The starting design was an antibody Fv directed against a glyoxalase-like domain-containing protein.

Target sequence: MPPRSARWVAHVPFTAADLPAARHFAGTLARSLGFLAEVDPGETTVSAEDAQGVRHRVFCDRRLAGGHRCARRVDHPGPCTAEVAG

Starting design: VH: QVQLVESGGGVVQPGRSLRLSCAASGFTFSDFHMHWVRQAPGKGLEWVAVINLLGIFTYYADSVKGRFTISRDNSKNTLYLQMNSLRAEDTAVYYCARPLGGLKGGAAGFAIWGQGTMVTVSS VL: DIQMTQSPSTLSASVGDRVTITCRASQSVLDYLAWYQQKPGKAPKLLIYKASNLHSGVPLRFSGSGSGTEFTLTISSLQPDDFATYYCQQRSIPLTFGQGTKVEIK

This is the structural model for those sequences.
């Protein structure tokens, strides 16, 4: 296996009315940073400030053919696709 | 079909301004970050600028920072490059470029390019 | 900024030869590297992304390898259509290209 850099997570506090709203905001934020090679938007999670051990996924991120990953939101209806960017 | 078409190039004197346009079709333009890349005659490729899909974040190569402004109008499927205080060194073919789709487009590469538009800066 | 250095600058080879072009980064870019082919008067064409993934529609004789600071593009059996200039590009902002490698076929 080739060597890899250590992975890091930046914790960015924000406010939202509930979990669905938090996921929507986090997904928008992650996509808007997707032009940066270092950012992995598909692995984005959100947590309540007082329950940071519970990480809620934002994107499906299922592995697809050709090394691609599903760009759709978690629990999306219908088939996976990589074609929706950012 | 997926297409990018640049326009607005021409011959201008140093110190003048030009605005380039890049018309997008065949894909959802607002889903993609967009870039400008240039190539001086007989020279290599040089990255110029990026704008994110929402138009909120921009970044520029040092050679153009403070003189060029990248912008987009998602309602018109159009990317722009405003070039002010032009110099002879800005003489190049200017391409707009779209990354591969997917959430990791930043790590990938430019899958779609326009044909380019020529900018010549000379007295 | 991350400087990308390609070698050789110019390469002459015969049809059927195995061709290797190298690209060195001044600091690690992990696998955030793309390869492009450009023919005179045309826009660049994406060949390889993320160091080793072949872009759709690119002939199988093209392959990429490497990570960190050292990368290679290999053409397993050079064809007449492969006469072109090849560029590597690292994708950490600000993006930078190598200076190019011109491949000449006899």
């Amino acid at each position: 296996m080739p060597p890899r850099s250590a992975r890091w997570v930046a914790h960015v506090p924000f406010t939202a009315a509930d979990l669905p709203a938090a996921r929507h905001f986090a997904g928008t934020l992650a996509r808007s940073l997707g032009f940066l090679a270092e950012v992995d938007p598909g692995e984005t999670t959100v947590s309540a400030e007082d329950a940071q051990g519970v990480r809620h996924r934002v994107f499906c991120d299922r592995r697809l053919a050709g090394g691609h990953r599903c760009a759709r939101r978690v629990d999306h209806p219908g088939p996976c696709t990589a074609e929706v960017a950012g | 079909q997926v297409q990018l078409v640049e326009s607005g190039g021409g011959v201008v004197q140093p110190g003048r301004s030009l605005r380039l346009s890049c018309a997008a079709s065949g894909f959802t333009f607002s889903d993609f970050h967009m870039h400008w890349v240039r190539q001086a005659p007989g020279k290599g490729l040089e990255w110029v600028a990026v704008i994110n899909l929402l138009g909120i974040f921009t970044y520029y190569a040092d050679s153009v920072k403070g003189r060029f402004t990248i912008s987009r109008d998602n309602s018109k499927n159009t990317l722009y490059l405003q070039m002010n205080s032009l110099r002879a060194e800005d003489t190049a073919v200017y391409y707009c470029a779209r990354p591969l789709g997917g959430l990791k487009g930043g790590a990938a590469g430019f899958a779609i390019w326009g044909q380019g538009t020529m900018v010549t800066v000379s007295s | 900024d991350i400087q990308m250095t390609q070698s050789p600058s110019t390469l002459s080879a015969s049809v059927g030869d195995r061709v290797t072009i190298t690209c060195r980064a001044s600091q690690s870019v992990l696998d955030y590297l793309a390869w492009y082919q450009q023919k005179p008067g045309k826009a660049p064409k994406l060949l390889i992304y993320k160091a080793s993934n072949l872009h759709s529609g690119v002939p199988l004789r093209f392959s990429g390898s490497g990570s960190g600071t050292e990368f290679t593009l290999t053409i397993s059996s050079l064809q007449p259509d492969d006469f072109a200039t090849y560029y590597c590009q690292q994708r950490s902002i600000p993006l930078t290209f190598g200076q190019g490698t011109k491949v000449e076929i006899k």

All structures and changes in binding described here were predicted by a computational model, not measured. Residues are numbered sequentially along each chain, rather than by an antibody convention.

The Fv sat over the end of a target helix and the loop that follows it. Target Phe35 was surrounded by heavy-chain His33, Val50, Asn52 and Phe57 and light-chain Ile93, with His33 and Asn52 also hydrogen bonding to the target backbone. From CDR-H3, heavy-chain Leu103 lay against a largely nonpolar patch and Lys104 paired with target Asp40. Light-chain Tyr32 and Ser92 met target Glu38.

## Step 1: Heavy-chain 57 and 103, light-chain 30

The first step combined heavy-chain Phe57 to Trp, heavy-chain Leu103 to Phe and light-chain Leu30 to Met. Phe57 had rested on target Phe35, Leu103 on target Arg31, Pro41, Phe59 and Ala71, and Leu30 had grazed target Ser5.

The variant scored below the starting design and was dropped. Trp57 added target Leu33, but Phe103 traded target Arg31 and Phe59 for Gly42 and a backbone hydrogen bond to Glu83. Met30 made no lasting contact, and light-chain Ile93 lost target Phe35. The larger rings may have fitted poorly, though no single mutation could be blamed.

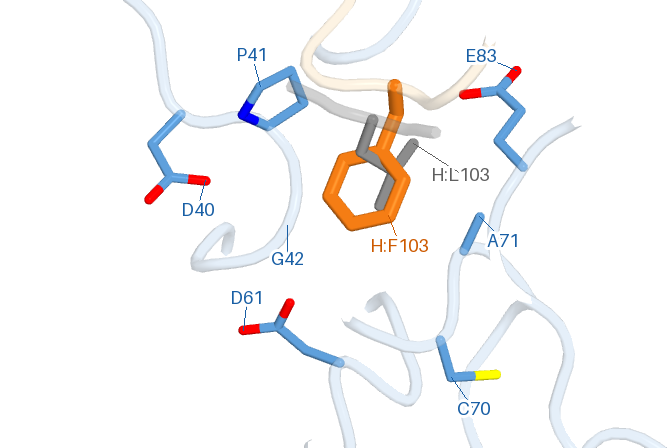
Heavy-chain Leu103 to Phe, with the old side chain in gray, the new one in orange and target residues including Pro41, Gly42, Ala71 and Glu83 in blue. Each close-up shows one of several predicted models, with close polar atoms joined by dashes; only those that persist from model to model count as bonds in the text.

## Step 2: Heavy-chain 54

Heavy-chain Leu54 to Arg altered a CDR-H2 residue that only brushed Thr28 and Ser32 on the target helix. The result was about level with the starting design, which remained the current lead. Arg54 settled against target Thr28 but formed no salt bridge, so its charge probably had little to offer.

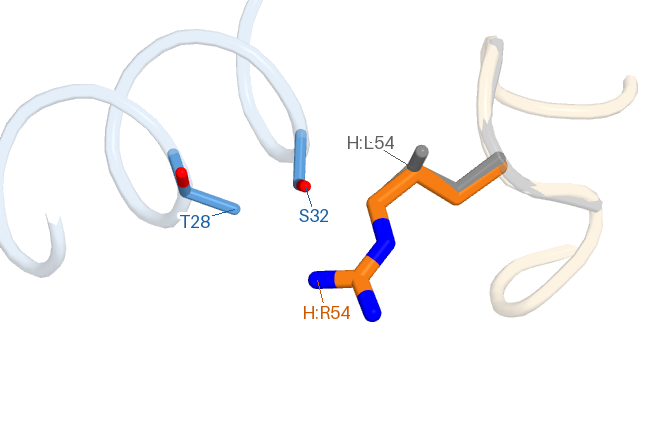
Heavy-chain Leu54 to Arg, beside target Thr28 and Ser32.

## Step 3: Heavy-chain 53, light-chain 49 and 93

Heavy-chain Leu53 to Val came with light-chain Tyr49 to Leu and Ile93 to Leu. Leu53 had covered target Arg31 and Ser32, Tyr49 had hydrogen bonded to target His68, and Ile93 had touched target Phe35 and Leu36.

Together they scored below the current lead and were discarded. Val53 scarcely reached the helix, Leu49 lost the hydrogen bond, and Leu93 kept only target Phe35. Contact thinned at every mutated site, so any of them could have contributed.

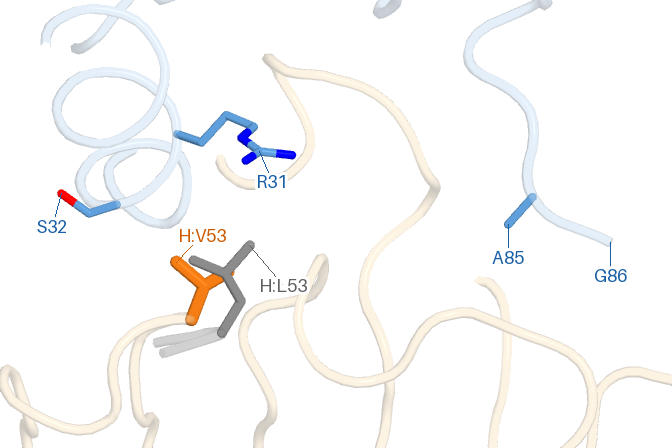
Heavy-chain Leu53 to Val, with target Arg31, Ser32, Ala85 and Gly86.

## Step 4: Heavy-chain 104

Heavy-chain Lys104 to Arg kept the positive charge of a residue that lay against target Asp40 and formed a salt bridge with it. This mutation scored above the starting design, and the variant became the current lead.

Arg104 bridged to both target Asp40 and Asp61. Its broad guanidinium group can engage neighboring carboxylates at once, which likely outweighed the nearby positive charge of target Arg69 and some packing lost by heavy-chain Leu103 and light-chain Tyr32.

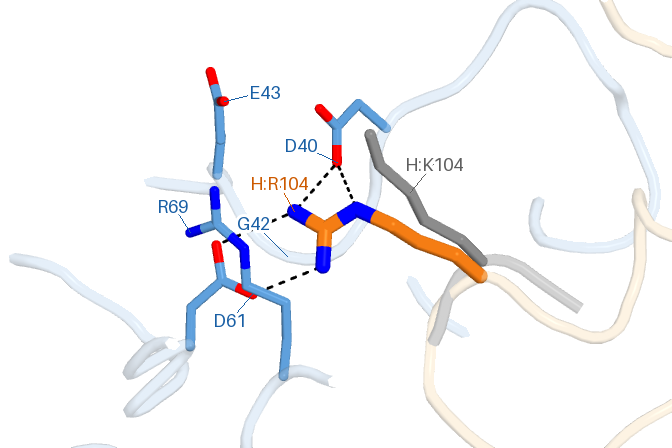
Heavy-chain Lys104 to Arg, among target Asp40, Glu43, Asp61 and Arg69.

## Step 5: Heavy-chain 32

In CDR-H1, heavy-chain Phe32 to Ser removed a ring that had no consistent contact with the target. The design scored above the current lead, so Ser32 was carried forward with Arg104.

The serine made no steady contact either. Elsewhere, light-chain Tyr32 regained target Glu38, and the backbone hydrogen bond with target Gly34 passed from heavy-chain Ala107 back to Gly106. An indirect effect on loop shape was possible, but the contacts did not clearly explain the gain.

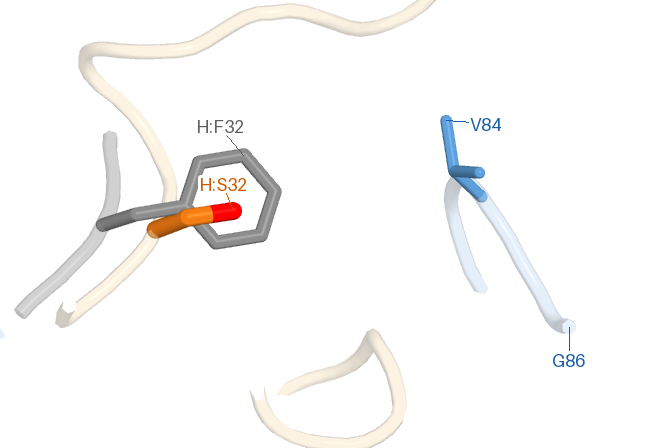
Heavy-chain Phe32 to Ser, with target Val84 and Gly86.

## Step 6: Light-chain 50

Light-chain Lys50 to Glu reversed a charge in CDR-L2, at a residue with no regular partner on the target. It scored below the current lead, and the lysine stayed.

Glu50 also found no partner. The bond with target Gly34 shifted to heavy-chain Ala107, and light-chain Tyr32 bonded to the backbone of target Ala37. Longer-range electrostatics may have mattered, but no direct contact accounted for the loss.

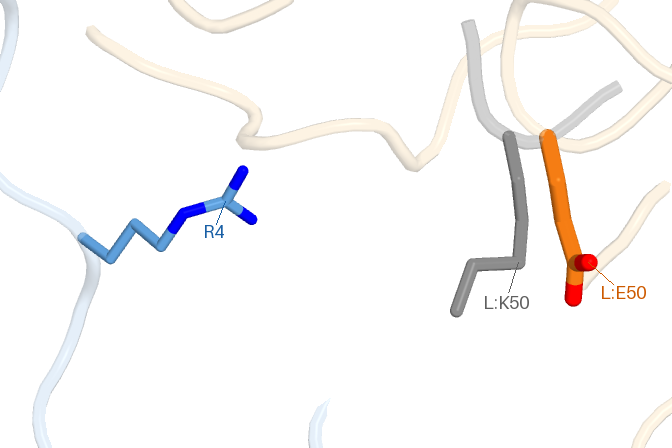
Light-chain Lys50 to Glu, shown with target Arg4.

## Step 7: Heavy-chain 101

Heavy-chain Gly101 to Pro put a rigid residue into CDR-H3, where the glycine had skimmed target Ala82. Predicted binding hardly changed, and the current lead stood. Pro101 leaned on target Glu83, while heavy-chain Asp31 reached target Val84. The loop seemed to accommodate proline without profiting from the added contacts.

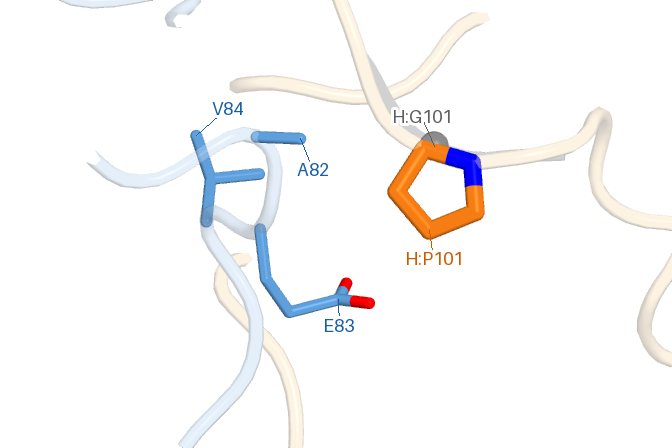
Heavy-chain Gly101 to Pro, alongside target Ala82, Glu83 and Val84.

## Step 8: Light-chain 92

Light-chain Ser92 to Asp replaced a CDR-L3 residue that hydrogen bonded to target Glu38. The variant scored far below the current lead and was rejected. Asp92 placed its carboxylate close to that of the target glutamate. Exchanging a hydrogen bond for repulsion between like charges was the likely cause.

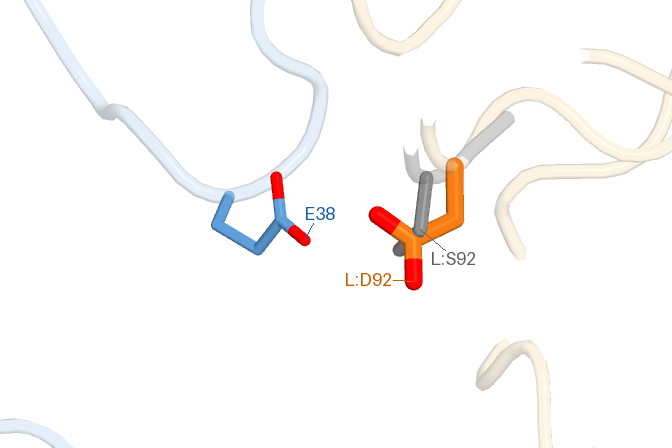
Light-chain Ser92 to Asp, next to target Glu38.

## Step 9: Heavy-chain 53

Heavy-chain Leu53 to Val returned on its own, shortening the side chain that lay over target Arg31 and Ser32. It scored below the current lead, so leucine was retained.

Val53 held only target Ser32. Heavy-chain Leu54 also closed onto that serine, but heavy-chain Asp31 lost a salt bridge with target Arg31. Valine was probably too short to support the arginine, which may also have played a part in step 3.

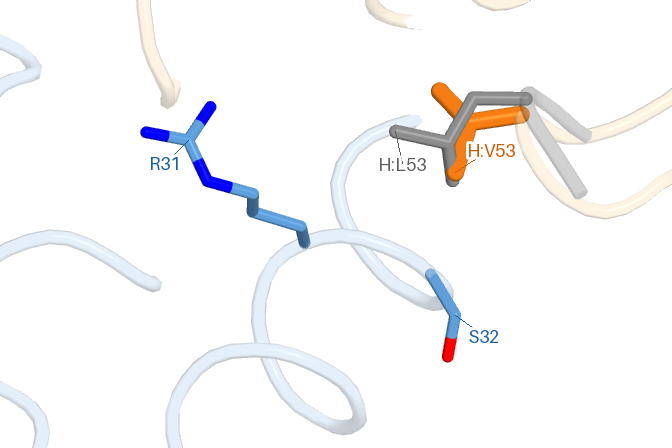
Heavy-chain Leu53 to Val, with target Arg31 and Ser32.

## Step 10: Light-chain 49, 92 and 93

This step made the light-chain mutations Tyr49 to Ala, Ser92 to Thr and Ile93 to Leu. Tyr49 by now only grazed target His68, Ser92 bonded to target Glu38, and Ile93 rested on target Phe35 and Leu36.

The set scored about the same as the current lead and was not adopted. Ala49 had no steady contact, Thr92 touched target Glu38 without the hydrogen bond, and Leu93 kept both nonpolar partners. Heavy-chain Tyr59 slipped off target Phe35. These swaps appeared tolerable, although opposing effects could have cancelled.

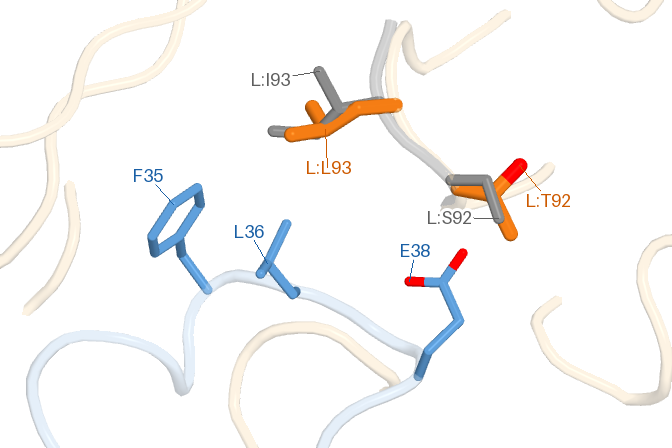
Light-chain Ile93 to Leu and Ser92 to Thr, with target Phe35, Leu36 and Glu38.

## Step 11: Heavy-chain 57 and 101, light-chain 92

Heavy-chain Phe57 to Ile and Gly101 to Pro were joined by light-chain Ser92 to Arg. Beforehand, Phe57 touched target Leu33 and Phe35, Gly101 brushed target Ala82, and Ser92 bonded to target Glu38.

Scoring above the current lead, the combination replaced it, and all three mutations were kept. Ile57 retained target Phe35, Pro101 remained marginal, and Arg92 formed a salt bridge with target Glu38. That charge pair was the most plausible source of the gain, given the aspartate result in step 8 and the neutral proline in step 7, but Arg92 was never tested alone.

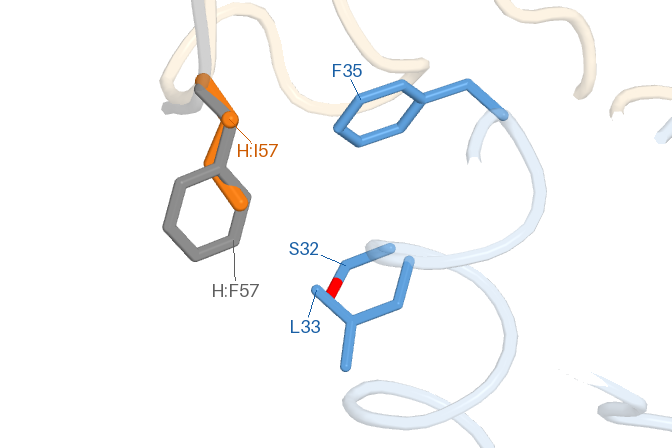
Heavy-chain Phe57 to Ile, near target Ser32, Leu33 and Phe35.

## Step 12: Heavy-chain 53

Heavy-chain Leu53 to Phe enlarged the side chain covering target Arg31 and Ser32. It came out roughly even with the current lead and was not kept. Phe53 covered the same pair, while nearby contacts along the target loop were reshuffled. Reaching target Arg31 seemed to be what counted, with extra bulk adding little.

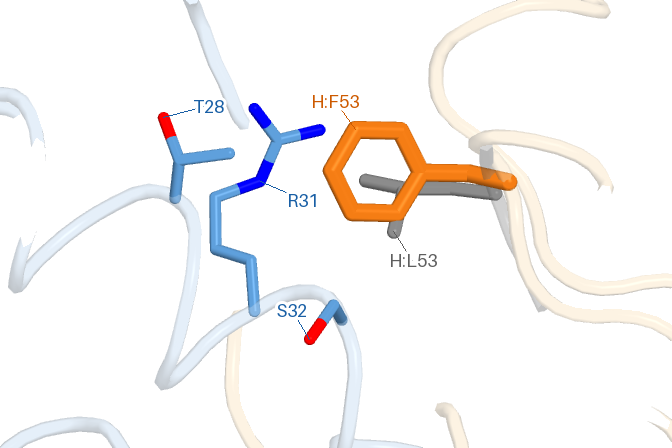
Heavy-chain Leu53 to Phe, beside target Thr28, Arg31 and Ser32.

## Step 13: Heavy-chain 53 and 59, light-chain 93

Heavy-chain Leu53 to Phe was next combined with heavy-chain Tyr59 to Phe and light-chain Ile93 to Val. Leu53 lay on target Arg31 and Ser32, Tyr59 lay on target Phe35, and Ile93 now made only glancing contact with target Leu36.

The variant scored neither clearly above nor below the current lead, which stayed in place. Both new phenylalanines preserved the earlier contacts, and Val93 met target Phe35 and Leu36. The tyrosine hydroxyl appeared dispensable, at least in this combination.

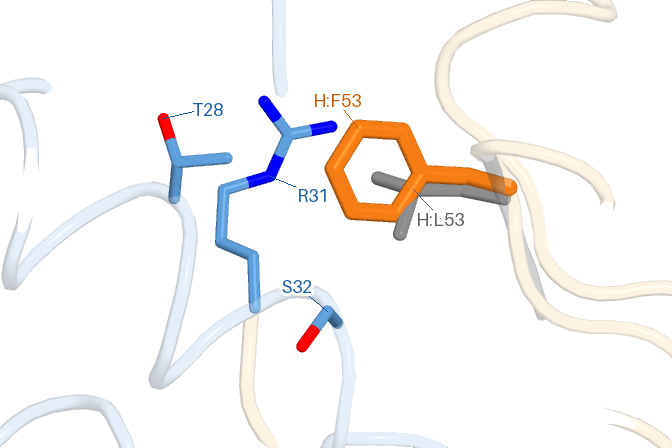
Heavy-chain Leu53 to Phe in the combined variant, with target Thr28, Arg31 and Ser32.

## Step 14: Heavy-chain 104

Heavy-chain Arg104 to Leu removed a charge that paired with target Asp40 and Asp61 but also sat near target Arg69. The leucine variant scored below the current lead and was set aside.

Leu104 touched target His68, both salt bridges disappeared, and heavy-chain Leu103 exchanged target Arg31 for Gly42. Pairing with the aspartates was apparently worth more than relief from the neighboring positive charge.

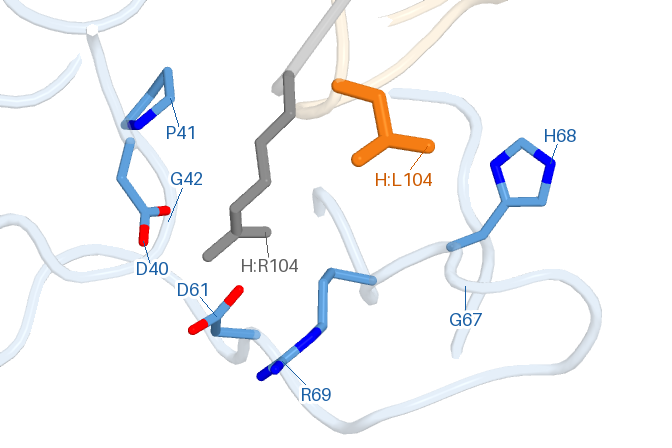
Heavy-chain Arg104 to Leu, among target Asp40, Asp61, His68 and Arg69.

## Step 15: Heavy-chain 52

Heavy-chain Asn52 to Thr changed a residue that hydrogen bonded to the backbone of target Ser32 and flanked target Phe35. This scored below the current lead, so asparagine remained. Thr52 still touched target Phe35 but lost the bond, and heavy-chain His33 lost its packing against target Gly34. The shorter threonine probably could not reach the backbone as the amide had.

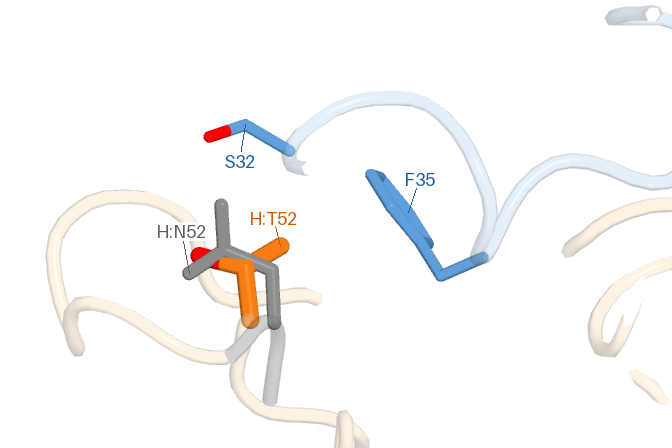
Heavy-chain Asn52 to Thr, with target Ser32 and Phe35.

## The final design and what the target favored

The best design overall came from step 11: VH: QVQLVESGGGVVQPGRSLRLSCAASGFTFSDSHMHWVRQAPGKGLEWVAVINLLGIITYYADSVKGRFTISRDNSKNTLYLQMNSLRAEDTAVYYCARPLPGLRGGAAGFAIWGQGTMVTVSS VL: DIQMTQSPSTLSASVGDRVTITCRASQSVLDYLAWYQQKPGKAPKLLIYKASNLHSGVPLRFSGSGSGTEFTLTISSLQPDDFATYYCQQRRIPLTFGQGTKVEIK

It carried heavy-chain Phe32 to Ser, Phe57 to Ile, Gly101 to Pro and Lys104 to Arg, plus light-chain Ser92 to Arg. It scored far above the starting design, and its interface was predicted with confidence.

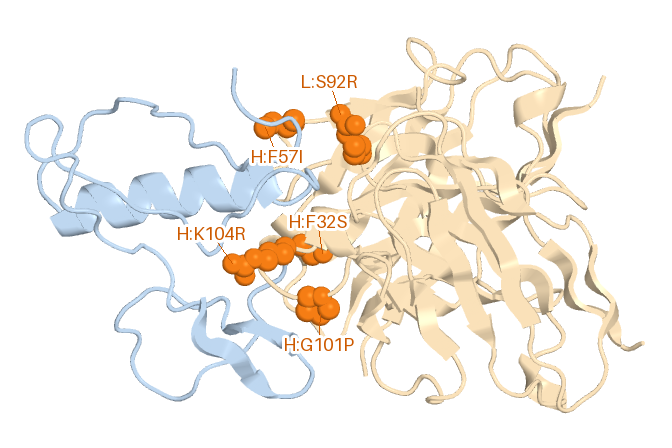
The final complex, with the target in pale blue, the binder in pale orange and side chains that differ from the start as orange spheres.

The predictions favored a mostly nonpolar enclosure for target Phe35, built from heavy-chain His33, Val50, Asn52, Ile57 and Tyr59, with His33 and Asn52 bonding to the target backbone. Heavy-chain 53 needed the reach of leucine or phenylalanine to cover target Arg31. Heavy-chain Leu103 supplied broad packing, though its only replacement was tested in a group, and serine was preferred to phenylalanine at heavy-chain 32 for unclear reasons.

They also favored positive charge opposite the target's acids: arginine at heavy-chain 104 for target Asp40 and Asp61 and, less certainly, at light-chain 92 for target Glu38. The changes to avoid, on this computed evidence, were valine at heavy-chain 53, threonine at heavy-chain 52, loss of the charge at heavy-chain 104, and an acidic side chain at light-chain 50 or, above all, light-chain 92.